The target was a YciI family protein from an unclassified Sphingobium, with this sequence: MFIVSLHYIVDLPTVDSHMDAHVAWLKAGLADGWLLVAGRKVPRDGGILIARGVKADIEAKVATDPFVLNGVAEVTLTQFNPSFVADGLEFLKT

The starting design was a 90-residue minibinder: ESEEEEERRRAAEALRALLRARERREVRSRRARRVLRAAEYALRGMRRGSPAHREAFKPTAPLIRRVLRRHGLRRVLRFFEELERVARAR

Predicted complex (target, then binder):
């Protein structure tokens, strides 16, 4: 599994001008099942994605984010094994 | 043919044209290839009838068209322009 950290490298008005495209992209990722969670950081200096799949595929998908394509955010990718999960989340260990 | 069926068909046509251009290595710029991979991702979803991928395509379409035009991919560009008209009507 992957934690994808987005760090904004432009001002918030510029981030907001790309937000609709980014949100639509998030919804596509959720519909395809590779994206599990997306949320805004607190404080608002970026976002966090939680994704599942093969590393090369996740890297390729994240590179298609409108925030990445338009230079709004930088990406840090952290891979982890979901060795322990809450009840009802066992599908994450496959 | 319904609007949904037309959109799916046009997405399939655009995708085939894009993949042929990639196979022929008609775009060599790393940045341009990233934009065209984003186009491919959206087109695959739209070919499946995904509304979410249509909505992701719409705001990215201007960037995709700019890349296609700059690299002389006029045939691919025409397919994208037609798809964009159908997608924006929905």

The site was mostly helical, formed by two stretches of the target, Asp20 to Trp34 and Lys61 to Asn70. The binder's Tyr41, Arg48 and His53 converged on target Asp32, through hydrogen bonds and a salt bridge. Small side chains did much of the packing: binder Ala38, in helix 2, lay against target Thr64, while Ala52, Ala56 and Pro59, in helix 3, followed the target's Ala28, Ala24 and Ala21.

Every structure and outcome here came from computation, and no affinity was measured.

## Trial 1: Ala14Phe

We begin in binder helix 1, where Ala14Phe came out level with the start in the prediction. Neither residue made steady contact with the target, so the ring probably had nothing to bury itself against. Elsewhere, binder Tyr41 lost its hydrogen bond to target Asp32. The start remained the working design, the basis for the next swap.

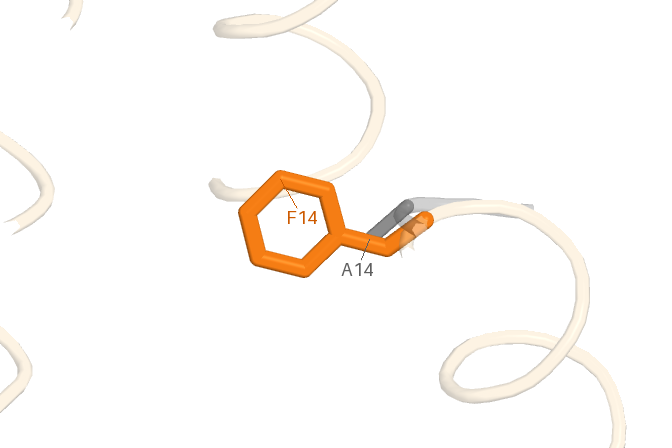
Ala14Phe, with the old side chain gray and the new one orange; target residues, blue in close-ups, were too distant to draw. Throughout, dashed lines are the polar contacts of just the one model drawn; a bond that most other predictions lack is treated as absent in the text.

## Trial 2: Glu55Tyr

Glu55Tyr, in helix 3, was expected to hurt and was dropped. The glutamate had only grazed target Ala24, yet with tyrosine the binder could not be placed reliably. So faint a contact did not explain the loss.

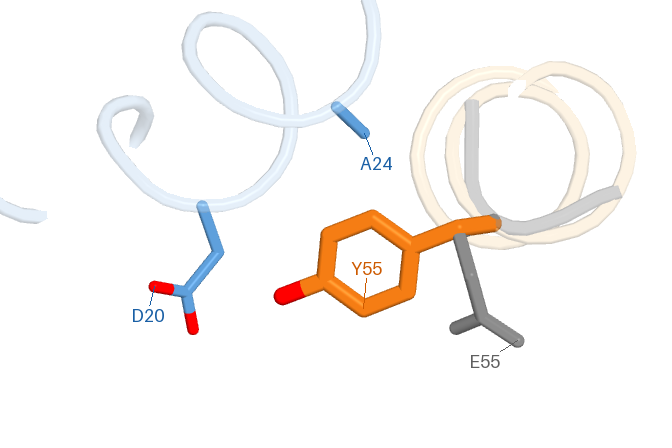
Glu55Tyr beside target Asp20 and Ala24.

## Trial 3: Tyr41Trp

The prediction for Tyr41Trp was essentially a tie, so tyrosine stayed. From helix 2, it had hydrogen-bonded to target Asp32 and Trp34. Tryptophan kept the bond to Asp32, lost the one to Trp34 and packed against target Trp25 and Ala28. The added packing may have offset the missing bond.

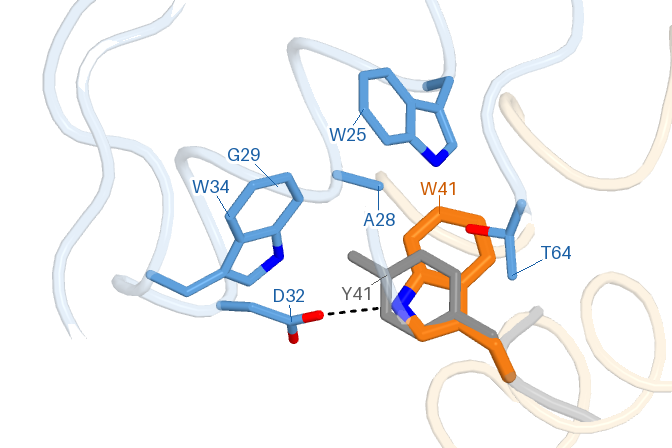
Tyr41Trp among target Trp25, Ala28, Asp32 and Trp34.

## Trial 4: Ala38Ser

Ala38Ser came out far behind in the prediction and was discarded. The alanine's methyl group had rested on target Thr64, and serine left no dependable binding pose. One plausible reading is that a hydroxyl in this snug spot would give up water without finding a new partner.

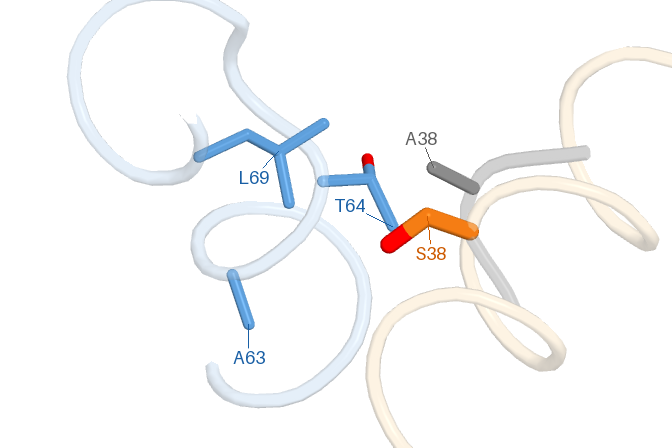
Ala38Ser, laid onto the earlier design's pose, near target Ala63, Thr64 and Leu69.

## Trial 5: Arg48Tyr

Further along helix 2, Arg48Tyr was expected to hurt, and arginine was retained. It had formed a salt bridge with target Asp32, which a neutral tyrosine cannot do. The variant's placement became uncertain, suggesting that the charge pair helped anchor the binder.

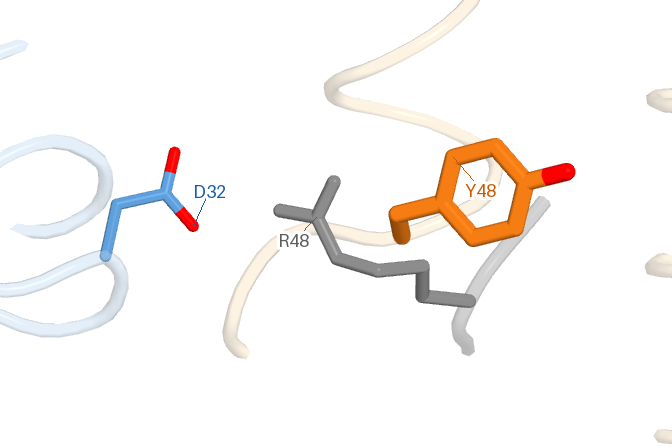
Arg48Tyr, laid onto the earlier design's pose, beside target Asp32.

## Trial 6: His53Phe

His53Phe made no appreciable difference to the prediction and was not adopted. In helix 3, histidine had packed against target Ala28 and hydrogen-bonded to Asp32. Phenylalanine leaned on both without that bond, while binder Ala52 lost its packing on Ala28. Filling the space with a ring was apparently enough.

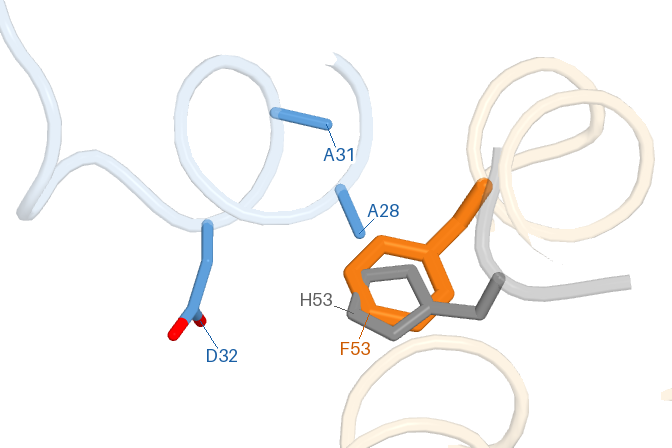
His53Phe with target Ala28, Ala31 and Asp32.

## Trial 7: Leu63Tyr

With Leu63Tyr, the design came out behind in the prediction, so leucine stayed. This helix 3 residue had brushed target Leu69 and Asn70, and tyrosine gave no trustworthy pose. A larger, more rigid side chain may have fitted this edge of the site poorly.

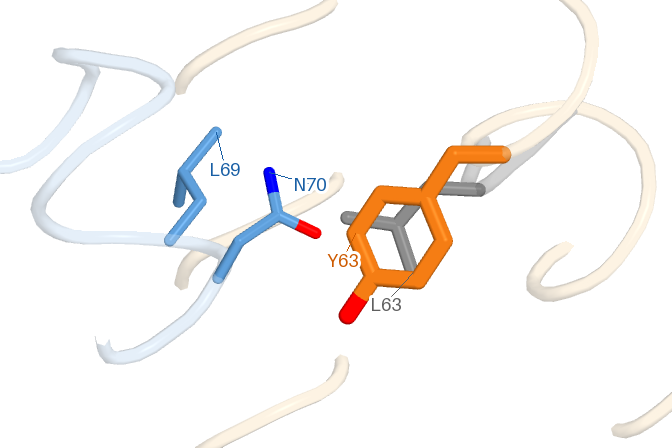
Leu63Tyr next to target Leu69 and Asn70.

## Trial 8: Ala56Tyr

Ala56Tyr came out far ahead in the prediction and entered the working design. From helix 3, alanine had reached only target Ala24. Tyrosine packed against the target's Ala24, Trp25 and Pro66 and hydrogen-bonded to the backbone of Thr64. Binder Tyr41 also gained packing on target Lys61, as did binder Leu63 on target Leu69. The likely benefit was that a single side chain now tied both stretches of the site together.

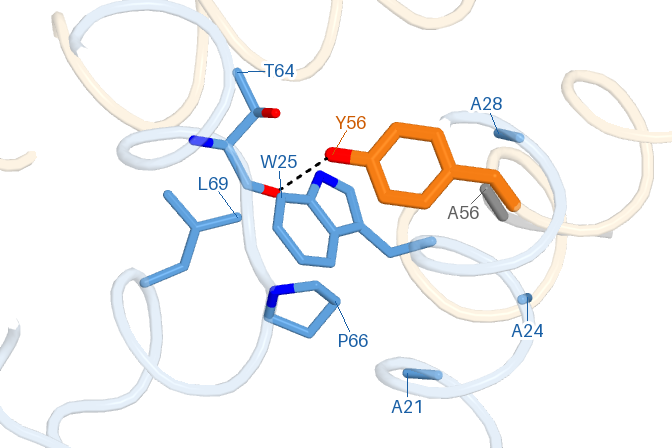
Ala56Tyr among target Ala24, Trp25, Thr64 and Pro66.

## Trial 9: Arg16Ala

Back in helix 1, Arg16Ala was expected neither to help nor to hurt, and it was left out. Neither side chain touched the target consistently. Binder Arg31 picked up a hydrogen bond to the backbone of target Leu69, with no evident net benefit.

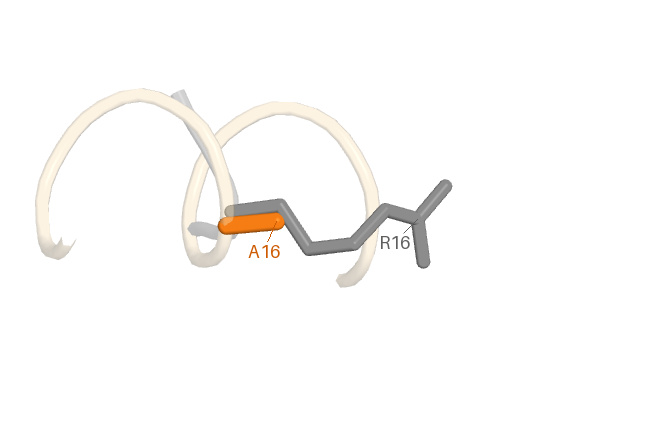
Arg16Ala, with no target residue near enough to draw.

## Trial 10: Arg34Ile

Arg34Ile, in helix 2, fell behind in the prediction and was set aside. Arginine had packed against target Ala63 and Leu69, whereas isoleucine held only Ala63, perhaps for lack of reach. Binder Tyr41 also traded its hydrogen bond to target Asp32 for one to the backbone of Gly29. New contacts from binder Arg31 to target Leu69 and binder Ala52 to target Lys27 evidently did not compensate.

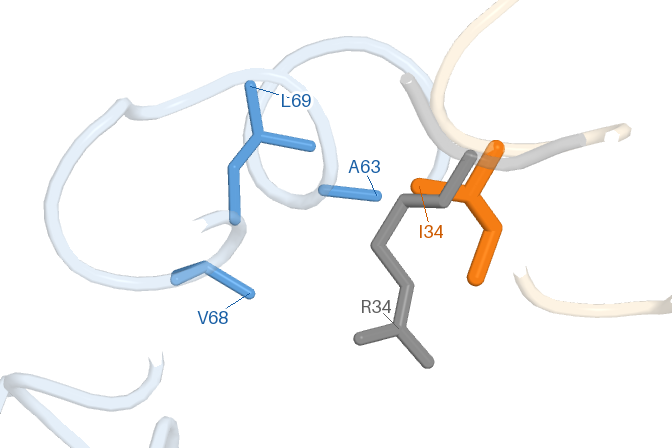
Arg34Ile near target Ala63, Val68 and Leu69.

## Trial 11: Arg31Asp

The charge reversal Arg31Asp, also in helix 2, was expected to hurt badly and was dropped. Arginine had only skimmed target Leu69, and aspartate made no lasting contact. That hardly accounted for so large a loss, though the altered charge or aspartate's poor fit in helices may have contributed.

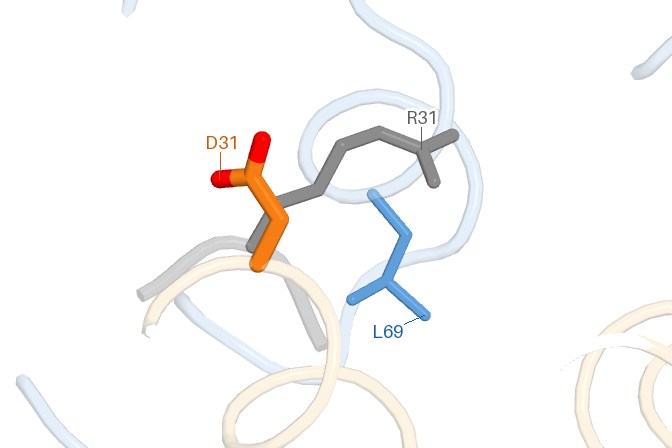
Arg31Asp beside target Leu69.

## Trial 12: Tyr41Glu

The prediction put Tyr41Glu behind the working design, which kept its tyrosine. That residue had packed against target Ala28, Lys61 and Thr64 and hydrogen-bonded to Asp32 and Trp34. Glutamate retained the Lys61 packing and added a salt bridge there, but brought its negative charge close to Asp32. Repulsion and the lost contacts probably outweighed both that bridge and new packing of binder Arg37 on target Thr64.

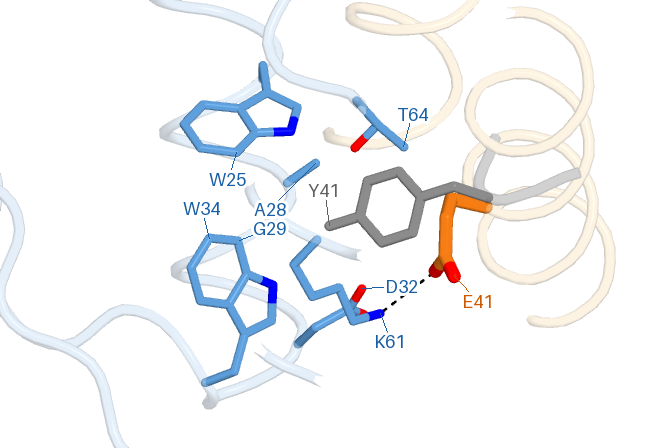
Tyr41Glu among target Ala28, Asp32, Trp34, Lys61 and Thr64.

## Trial 13: Glu55Trp

Glu55Trp landed far behind in the prediction and went no further. In place of glutamate's light touch on target Ala24, there was no reliable pose at all. As with tyrosine here, the contacts offered no explanation.

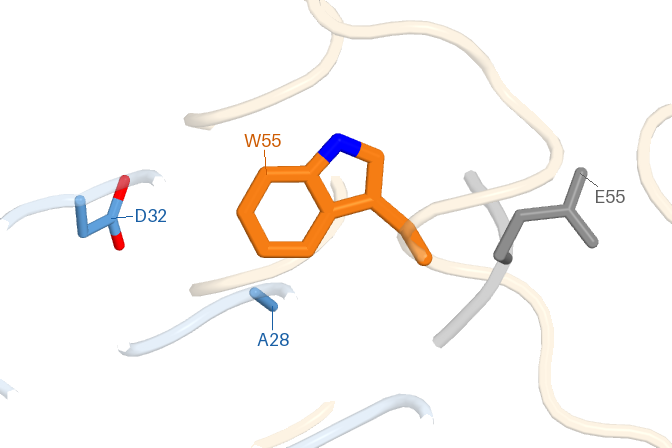
Glu55Trp, laid onto the earlier design's pose, with target Ala28 and Asp32.

## Trial 14: Leu63Phe

Leu63Phe was expected to hurt and was not kept. Leucine had packed against target Leu69, whereas phenylalanine met Asn70 instead, and binder Ala52 gained packing on target Lys27. Together with the tyrosine trial, this suggested that an aromatic ring suited the spot less well than leucine.

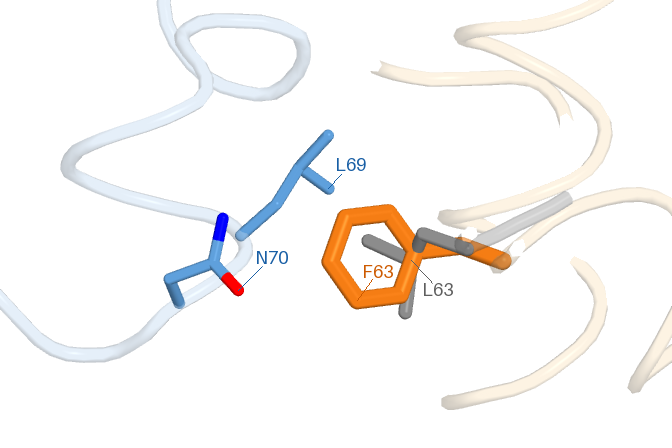
Leu63Phe next to target Leu69 and Asn70.

## Trial 15: Tyr56Leu

Tyr56Leu came out behind in the prediction, and tyrosine stayed. Leucine preserved the packing on target Ala24 and Trp25 but lost Pro66 and the backbone hydrogen bond to Thr64. Although binder Tyr41 gained contacts with target Trp25 and Gly29, leucine seemed too short to span the site.

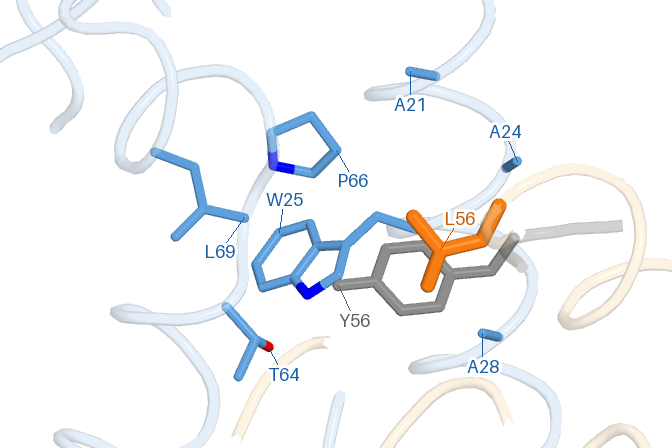
Tyr56Leu among target Ala24, Trp25, Thr64 and Pro66.

## Trial 16: Glu55Lys

Glu55Lys was expected to hurt greatly and was discarded. The glancing contact with target Ala24 again gave way to an uncertain placement. Tyrosine, tryptophan and lysine all removed a negative charge, so that charge may have mattered, perhaps by stabilizing this arginine-rich binder.

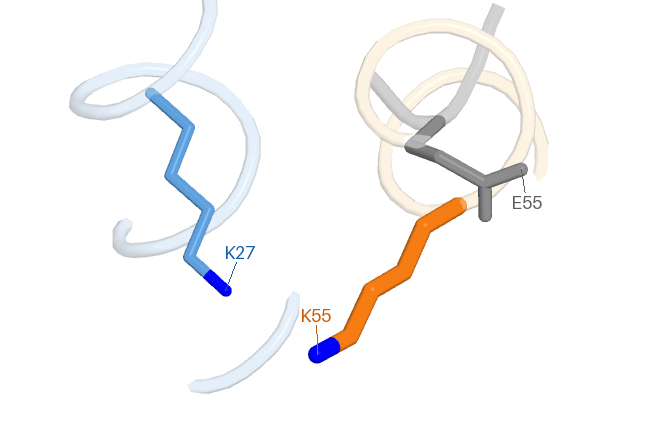
Glu55Lys, laid onto the earlier design's pose, near target Lys27.

## Trial 17: Pro59Gln

Pro59Gln was expected to help, and it joined Tyr56 in the working design. Proline had packed against target Ala21. Glutamine held that contact and extended to Asp20, while binder Ala52 gained packing on target Lys27. The longer reach may have helped, as may restoring to helix 3 the backbone hydrogen-bond donor that proline lacks.

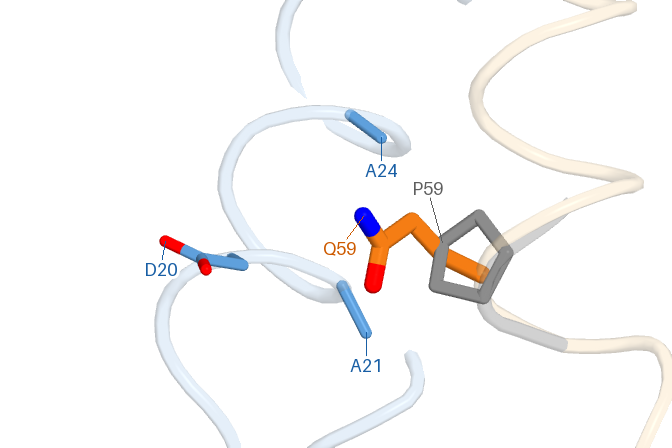
Pro59Gln with target Asp20, Ala21 and Ala24.

## Trial 18: Tyr56Asp

The prediction placed Tyr56Asp far behind, leaving the working design unchanged. Tyrosine had linked target Ala24 and Trp25 with Thr64 and Pro66, but with aspartate no convincing pose emerged. A short, charged side chain was presumably costly to bury against this largely nonpolar patch.

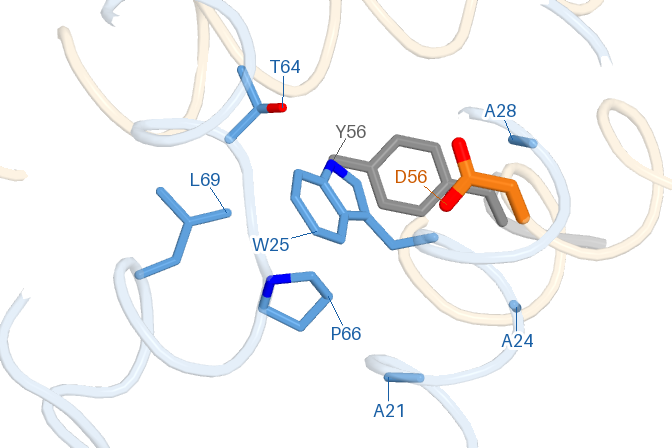
Tyr56Asp among target Ala24, Trp25, Thr64 and Pro66.

## Trial 19: Thr60Ile

Thr60Ile, in helix 3, came out ahead in the prediction and was carried forward. Both side chains only grazed target Pro66, so the contacts did not explain the gain. Isoleucine is more hydrophobic and generally more at home in a helix, and either property might have contributed.

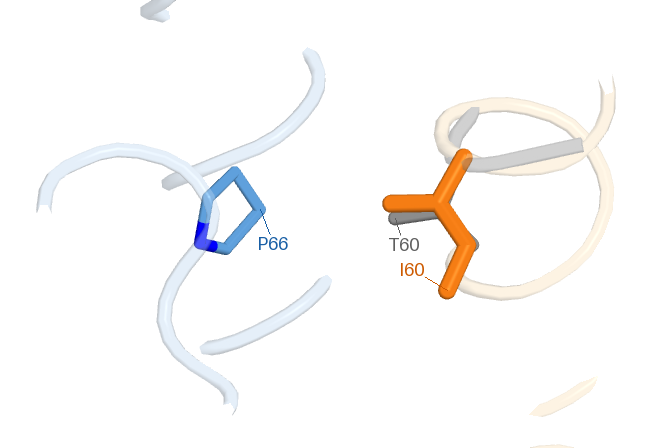
Thr60Ile beside target Pro66.

## What this target wanted

The best design overall combined Ala56Tyr, Pro59Gln and Thr60Ile. It came out far ahead of the start in the prediction, with a confidently modelled interface, and had this sequence: ESEEEEERRRAAEALRALLRARERREVRSRRARRVLRAAEYALRGMRRGSPAHREYFKQIAPLIRRVLRRHGLRRVLRFFEELERVARAR

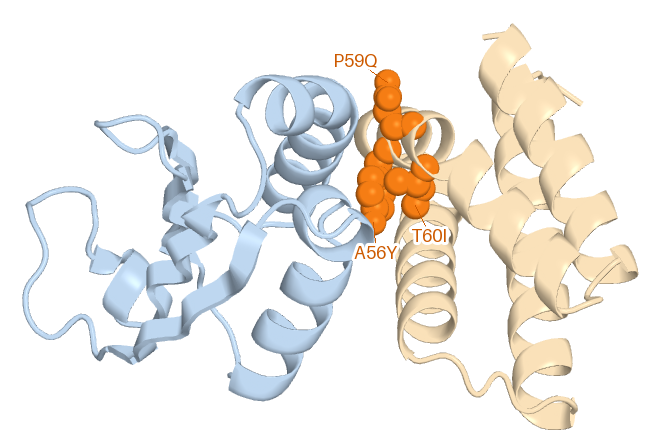
The whole final complex, with the target pale blue, the binder pale orange and the side chains that differ from the start as orange spheres.

So what did the predictions favor? Binder helices 2 and 3 carried the interface, and the swaps in helix 1 made little difference. The largest gain came from tyrosine at binder position 56, which covered target Ala24, Trp25 and Pro66 and reached the backbone of Thr64. Leucine there fell behind, and aspartate far behind. Nearby, glutamine was favored over proline at 59, and isoleucine over threonine at 60.

Around target Asp32, the predictions favored a binder with arginine at 48 and an aromatic hydrogen-bond donor at 41, either tyrosine or tryptophan, while 53 accepted histidine or phenylalanine. Toward target Thr64 and Leu69, they favored a small alanine at 38, a long arginine at 34 and leucine at 63.

The binder swaps to avoid were serine at 38, glutamate at 41 and aromatic rings at 63. The predictions also favored keeping binder Arg31 and Glu55, which scarcely touched the target yet fared better than every replacement tried.